The target is the transferrin-binding protein B C-lobe/N-lobe beta barrel domain-containing protein of a Marinimicrobia bacterium: MYQYSGYDSLGVQIIEGSFFFEYGDSSSISGAWDFNVIGSPENIGPQTGEGEYIGTVENNQLLINLNPEWADNNVHLDGAIDGNKITGDWVYSGFAGSMNHGTFSAEK

The starting binder is a nanobody, numbered sequentially along its chain: EVQLVESGGGLVQPGGSLRLSCAASGSSFSSYQQAWYRQAPGKGRELVAGINPKGSTKYADSVKGRFTISRDNAKNTLYLQMNSLRPEDTAVYYCAFLLWDYERRELVSYWGQGTLVTVSS

In silico complex, binder last:
């Protein structure tokens, strides 16, 4: 289980929580996430509460869709795995493109 | 490649009904999220209703209970049944097919040209 910290584009922490990491076939991954908001950030998309994600891991590069049920309202995590740590970016996207972004770190 | 053509718009009195259709051409009709969006003059485009590949539906709060999205995969056609129409439903309605491409890390979207719905007394 990874402990997760999410940050806005100014580096202010806006999310803390956890996610689980299950390997599927080939490079696929999936699992549950549970994120709590810190403060009152705006325009951060559907990355609070509980959910199930899908994603991939190849060559220690991770790509996660936190909200795979719908294509027009998603937060994606794009990170690099280095030992027990993952660092990268989250991007909130709608039907017309990127709406906001920030960074994250996770550690097990 | 997907091409979408909407039809069924028009002028209708408040309280009336219209049924919009979106004829799709191309392959993989059922693998896309299919949706109706609308854009009123001077406003941004907003979601009205959607169906995902699993068949689950969602609706904007402003239309819930009045509009129904449906599809006929055999005819490659998406529908929006609009009942109890109000002046604030006046907009150009767009059919959209959406799919997140994980390899390209981008949203693939196809849009029709839109069909105008005017609700006025």
């Amino acid at each position: 289980m990874y402990q997760y910290s999410g940050y806005d584009s100014l580096g202010v922490q806006i999310i803390e929580g956890s996610f689980f990491f299950e390997y599927g076939d080939s490079s696929s991954i999936s699992g549950a996430w549970d994120f709590n908001v810190i403060g009152s950030p705006e325009n951060i998309g559907p990355q609070t509460g509980e959910g199930e994600y899908i994603g991939t891991v190849e060559n220690n590069q991770l790509l996660i869709n936190l909200n795979p049920e719908w294509a027009d309202n998603n937060v994606h995590l794009d990170g690099a795995i280095d030992g027990n740590k993952i660092t990268g970016d989250w991007v909130y996207s709608g039907f017309a493109g990127s709406m906001n972004h920030g960074t994250f770190s996770a550690e097990k | 490649e997907v091409q979408l053509v909407e039809s069924g718009g028009g002028l209708v009195q408040p309280g009336g009904s219209l049924r919009l259709s979106c004829a799709a051409s191309g392959s993989s009709f059922s693998s896309y999220q299919q949706a109706w969006y609308r854009q009123a003059p001077g406003k941004g485009r907003e979601l009205v209703a959607g169906i995902n590949p699993k068949g689950s539906t969602k609706y904007a709060d402003s239309v819930k209970g009045r509009f129904t999205i449906s599809r006929d995969n055999a005819k490659n056609t998406l529908y929006l049944q609009m009942n109890s129409l109000r002046p604030e439903d006046t907009a150009v309605y767009y059919c959209a097919f959406l799919l997140w491409d994980y390899e390209r890390r981008e949203l693939v979207s196809y849009w029709g040209q839109g069909t105008l719905v005017t609700v006025s007394s």

The target site combines strand residues Leu63, His76, Leu77, Asp78, Val91, Ser93 and Gly94 with loop residues Glu69, Trp70, Ala71, Asp72 and Phe95. All structures and binding effects here are computed, not measured. Each mutant is made from and compared with the template, the best design so far.

## Mutant 1

Q: What does G50R do in CDR2?

A: Computed binding goes down. Gly50 only grazes the target's Trp70, whereas Arg50 packs on it and forms a salt bridge with target Asp72. The binder's Lys58 loses its own bridge to Asp72, so arginine may merely displace an existing partner.

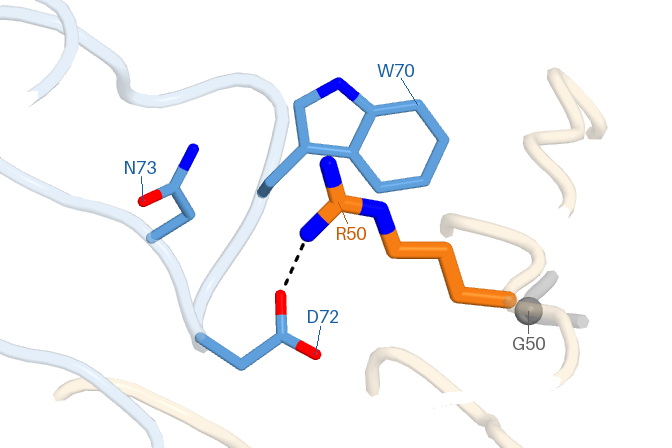
G50R near Trp70, Asp72 and Asn73, with old side chains gray, new ones orange and target residues blue. Here and below, any dashes link polar atoms that lie close in one sampled model; the text follows the consensus of the predictions, so the two can differ.

## Mutant 2

Q: How does Q34M in CDR1 fare?

A: It is predicted to weaken binding. Neither side chain steadily touches the target, so the effect is probably indirect. The neighboring Gln33 loses its hydrogen bond to target Asp72, and the binder's Tyr102 stops packing on target Asn65.

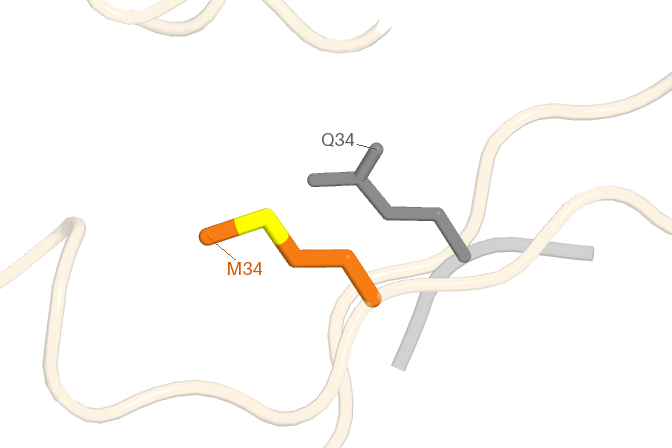
Q34M, with no target residue close enough to draw.

## Mutant 3

Q: What happens with I51D in CDR2 plus Y102D in CDR3?

A: The modelled interaction gets stronger, and this becomes the template. Residue 51 brushes the target's Trp70 either way. Tyr102 packs on target Ile54 and Asn65 and hydrogen-bonds to Asn65, while Asp102 just skims target Leu63. These contacts do not explain the gain, and neither mutation can be credited alone.

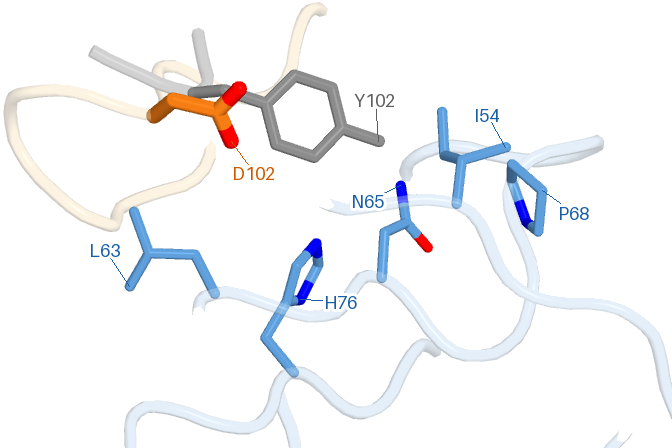
Y102D near target Ile54, Leu63, Asn65, Pro68 and His76.

## Mutant 4

Q: What follows from D51P and S56G in CDR2?

A: Computed binding goes down sharply, and no reliable pose emerges. Glycine lacks the hydroxyl with which Ser56 can hydrogen-bond to target Glu69, and proline restricts the backbone near target Trp70. Either or both could unsettle CDR2.

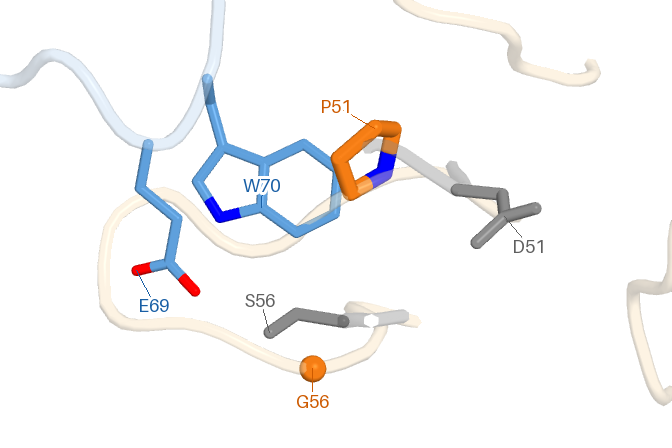
D51P and S56G laid onto the template's pose, near target Glu69 and Trp70.

## Mutant 5

Q: Does K58R in CDR2 change anything?

A: It is expected to be a stronger binder and is carried forward. Like lysine, Arg58 packs on target Trp70 and forms a salt bridge with target Asp72. Its flat, charged tip may suit both the ring and the carboxylate better, although the binder's Gln33 stops packing on target Ala71.

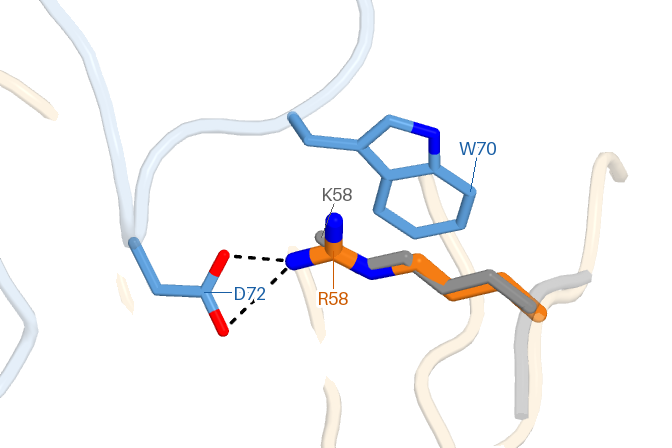
K58R near target Trp70 and Asp72.

## Mutant 6

Q: How do D51Y and N52P act together in CDR2?

A: The modelled interaction gets much weaker. Tyr51 has no steady target contact. Pro52 still rests on target Trp70 but cannot make Asn52's hydrogen bond to the backbone of target Glu69. That loss is a plausible cause, though the tyrosine may also contribute.

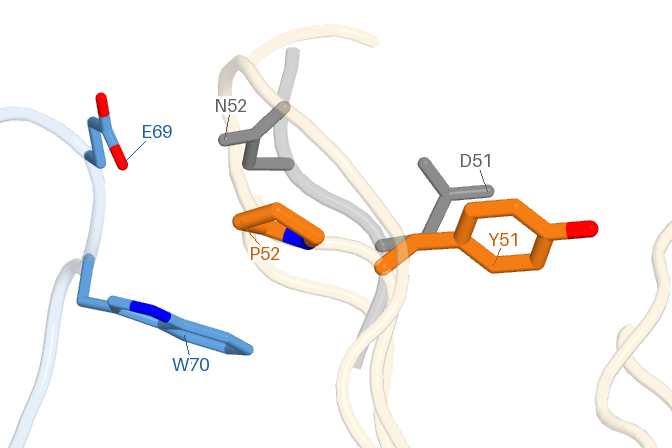
N52P and D51Y near target Glu69 and Trp70.

## Mutant 7

Q: What is the effect of S56M in CDR2?

A: This mutant is inferior by the score. Serine hydrogen-bonds to target Glu69, while methionine packs against Glu69 and Trp70. Nonpolar contact seems a poor trade for a hydrogen bond beside this acidic residue.

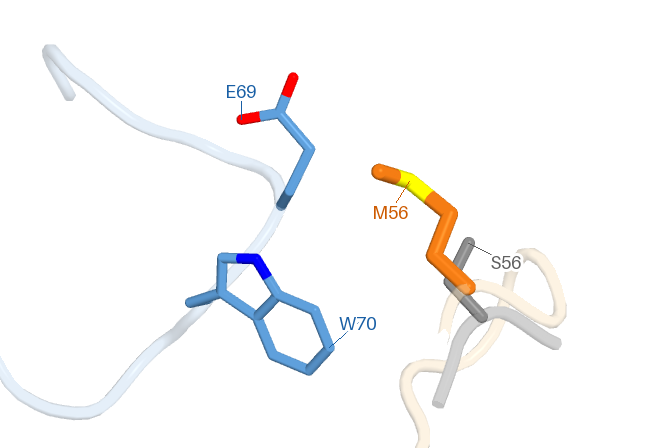
S56M near target Glu69 and Trp70.

## Mutant 8

Q: What does L98G do in CDR3?

A: It is predicted to weaken binding greatly, leaving no dependable pose. Leu98 packs against target Asp72. Glycine probably leaves a cavity there and loosens the base of CDR3.

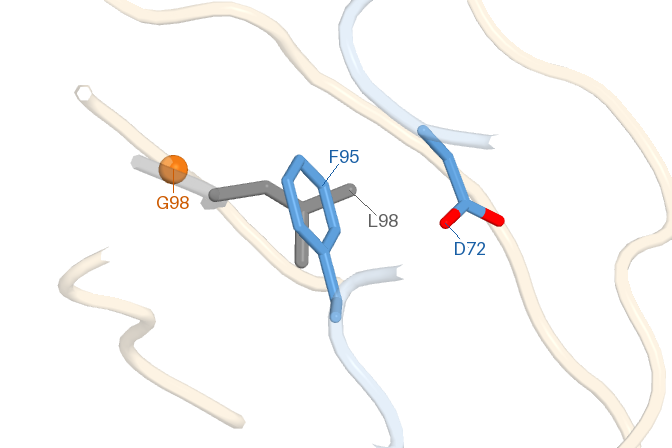
L98G near target Asp72 and Phe95.

## Mutant 9

Q: How does R105M in CDR3 compare?

A: Computed binding goes up, making this the template. Arg105 packs on target Leu63 and Asp78 and forms a salt bridge with Asp78. Met105 gives up the bridge and lies against target His76, Asp78 and Val91, while the binder's Trp100 gains contact with target Ser93. A flexible nonpolar chain apparently fits these strands well enough to outweigh the lost charge pair.

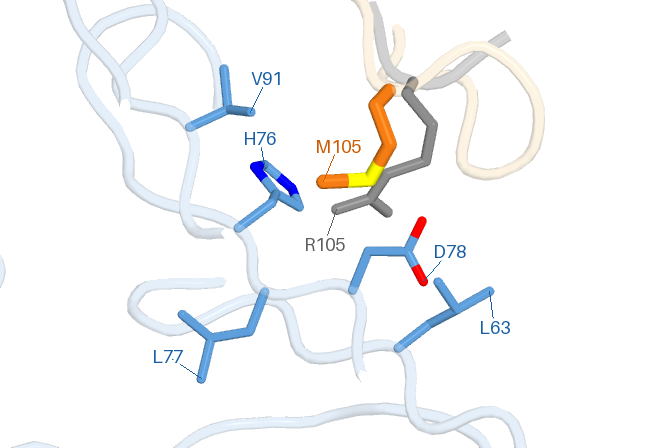
R105M near target Leu63, His76, Leu77, Asp78 and Val91.

## Mutant 10

Q: What comes of D102G in CDR3?

A: The mutant is expected to be a much weaker binder. Asp102 packs on target Leu63 in this template, but Gly102 only grazes target Ile54. The binder's Trp100 loses its hydrogen bond to target His76 and its contact with Ser93, and packs on Asn65. The binder's Met105 shifts from His76 toward target Leu63 and Ile64. Glycine's flexibility may let the loop slip.

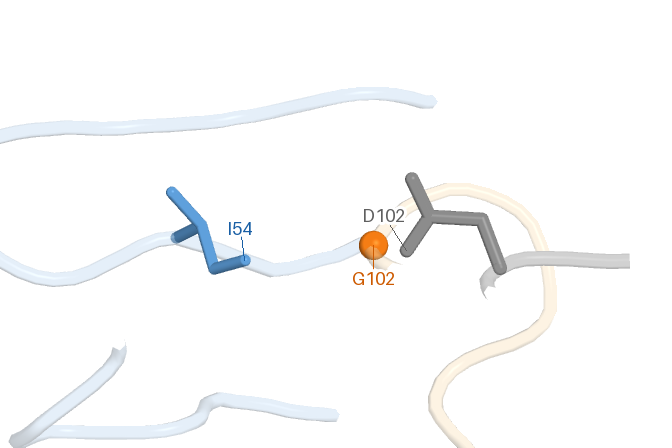
D102G near target Ile54, with the old binder laid onto the new pose.

## Mutant 11

Q: Does D51V in CDR2 matter?

A: Computed binding stays about level, and the template keeps Asp51. Both residues barely reach target Trp70, though the binder's Trp100 loses contact with target Ser93. A charge at position 51 seems unnecessary.

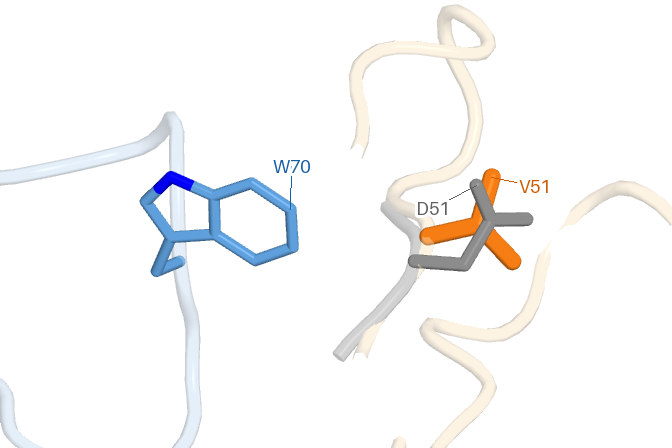
D51V near target Trp70.

## Mutant 12

Q: What happens with L107G in CDR3?

A: The modelled interaction gets far weaker. Leu107 packs on target Ala71 and Asp72, whereas glycine just brushes target Phe95. The binder's Trp100 moves onto Ala71, losing its hydrogen bond to target His76 and its contact with Ser93, and the binder's Asp102 leaves target Leu63. The leucine likely braces CDR3.

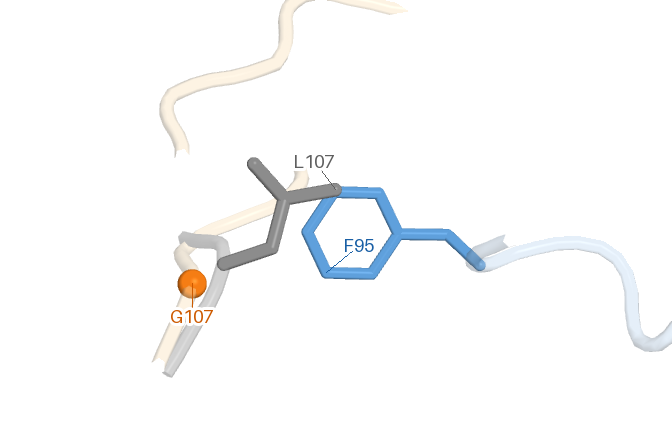
L107G near target Phe95, with the old binder laid onto the new pose.

## Mutant 13

Q: How does M105I in CDR3 fare?

A: It is far inferior by the score. Isoleucine holds none of methionine's contacts with target His76, Asp78 and Val91. The binder's Trp100 and Asp102 lose the same interactions as in mutant 12. New contacts from the binder's Asn52 to target Glu69 and from its Leu107 to target Phe95 do not compensate. Arginine and methionine both reach the strands, so the shorter, branched isoleucine probably has the wrong shape.

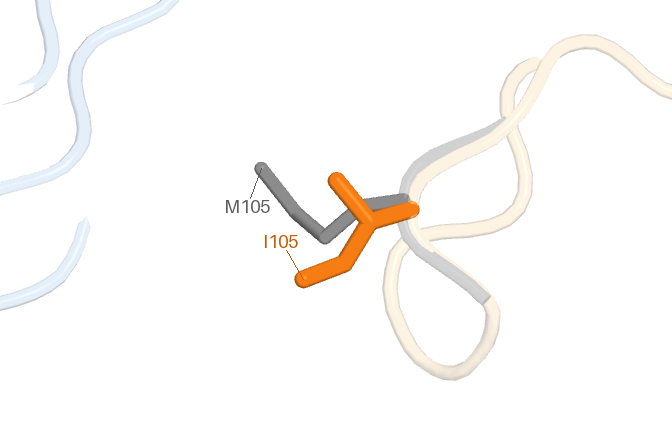
M105I with the old binder laid onto the new pose, and no target residue close enough to draw.

## Mutant 14

Q: What do D51Y in CDR2 and S109G in CDR3 do together?

A: Computed binding goes down steeply. Tyr51 skims target Trp70 as aspartate does. Gly109 loses serine's light touch on target Phe95, where the binder's Leu107 now packs. These small changes do not account for the drop. Both Tyr51 mutants fare badly, but each carries a second mutation.

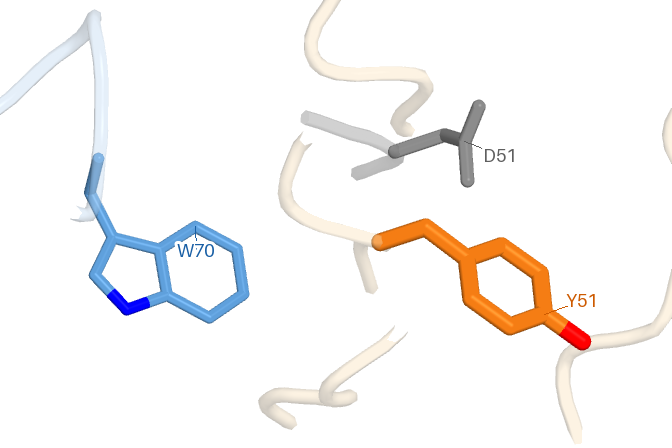
D51Y near target Trp70.

## Mutant 15

Q: What is the effect of R58V in CDR2?

A: It is predicted to weaken binding severely, and no pose can be trusted. Short, uncharged valine cannot replace arginine's salt bridge with target Asp72 and probably covers less of target Trp70.

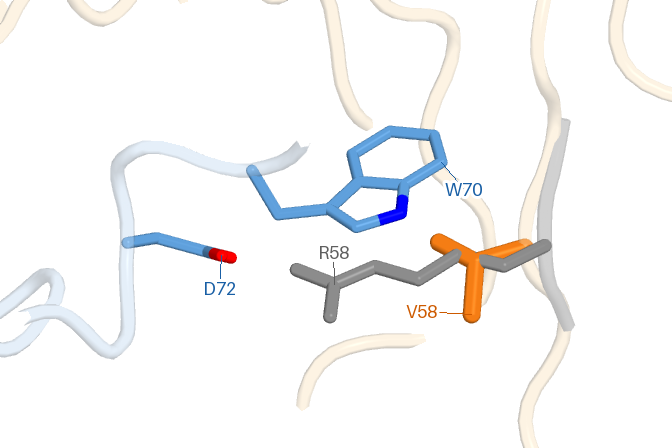
R58V laid onto the template's pose, near target Trp70 and Asp72.

## Mutant 16

Q: What does G50P do in CDR2?

A: This is expected to be a far weaker binder, without a reliable pose. Gly50 hardly touches target Trp70, so proline may act by distorting the backbone or crowding its neighbors. Arginine also fares worse here, suggesting that this position favors minimal bulk.

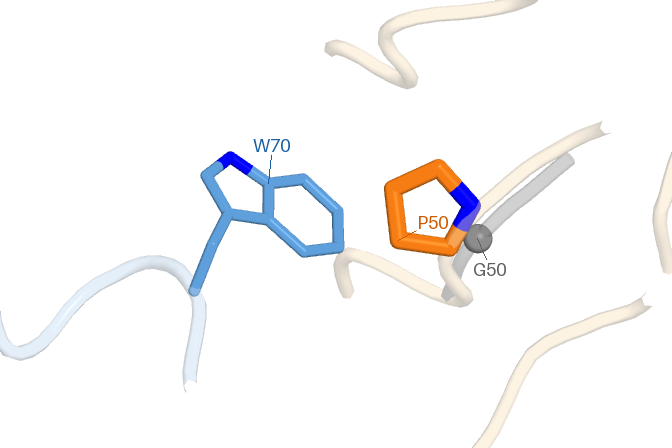
G50P laid onto the template's pose, near target Trp70.

## The overall best

Mutant 9, carrying I51D, K58R, Y102D and R105M, has a confidently modelled interface and is predicted to bind far more strongly than the start: EVQLVESGGGLVQPGGSLRLSCAASGSSFSSYQQAWYRQAPGKGRELVAGDNPKGSTRYADSVKGRFTISRDNAKNTLYLQMNSLRPEDTAVYYCAFLLWDDERMELVSYWGQGTLVTVSS

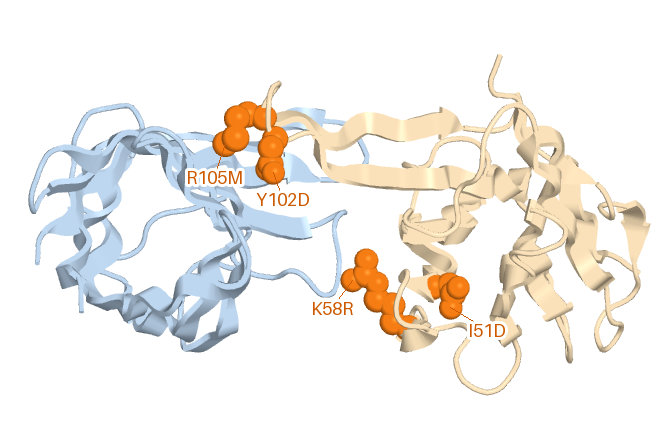
The final complex, with the target pale blue, the binder pale orange and side chains that differ from the start as orange spheres.

The predictions favor surrounding the target's Trp70 and Asp72 with a long positive side chain at binder position 58, preferably arginine, and leucines at 98 and 107. The binder's Gln33 and Tyr37 hydrogen-bond to Asp72, and its Asn52 and Ser56 offer polar partners for target Glu69. Framework residues Tyr37, Arg45 and Trp111 pack on target Phe95, though none is varied here.

On the target's strands, the predictions favor long, flexible methionine at binder position 105, alongside the binder's Trp100 hydrogen-bonded to target His76 and its Asp102 against target Leu63. They disfavor glycine at binder positions 98, 102 and 107, isoleucine at 105, valine at 58, methionine at 34 or 56, and arginine or proline in place of Gly50.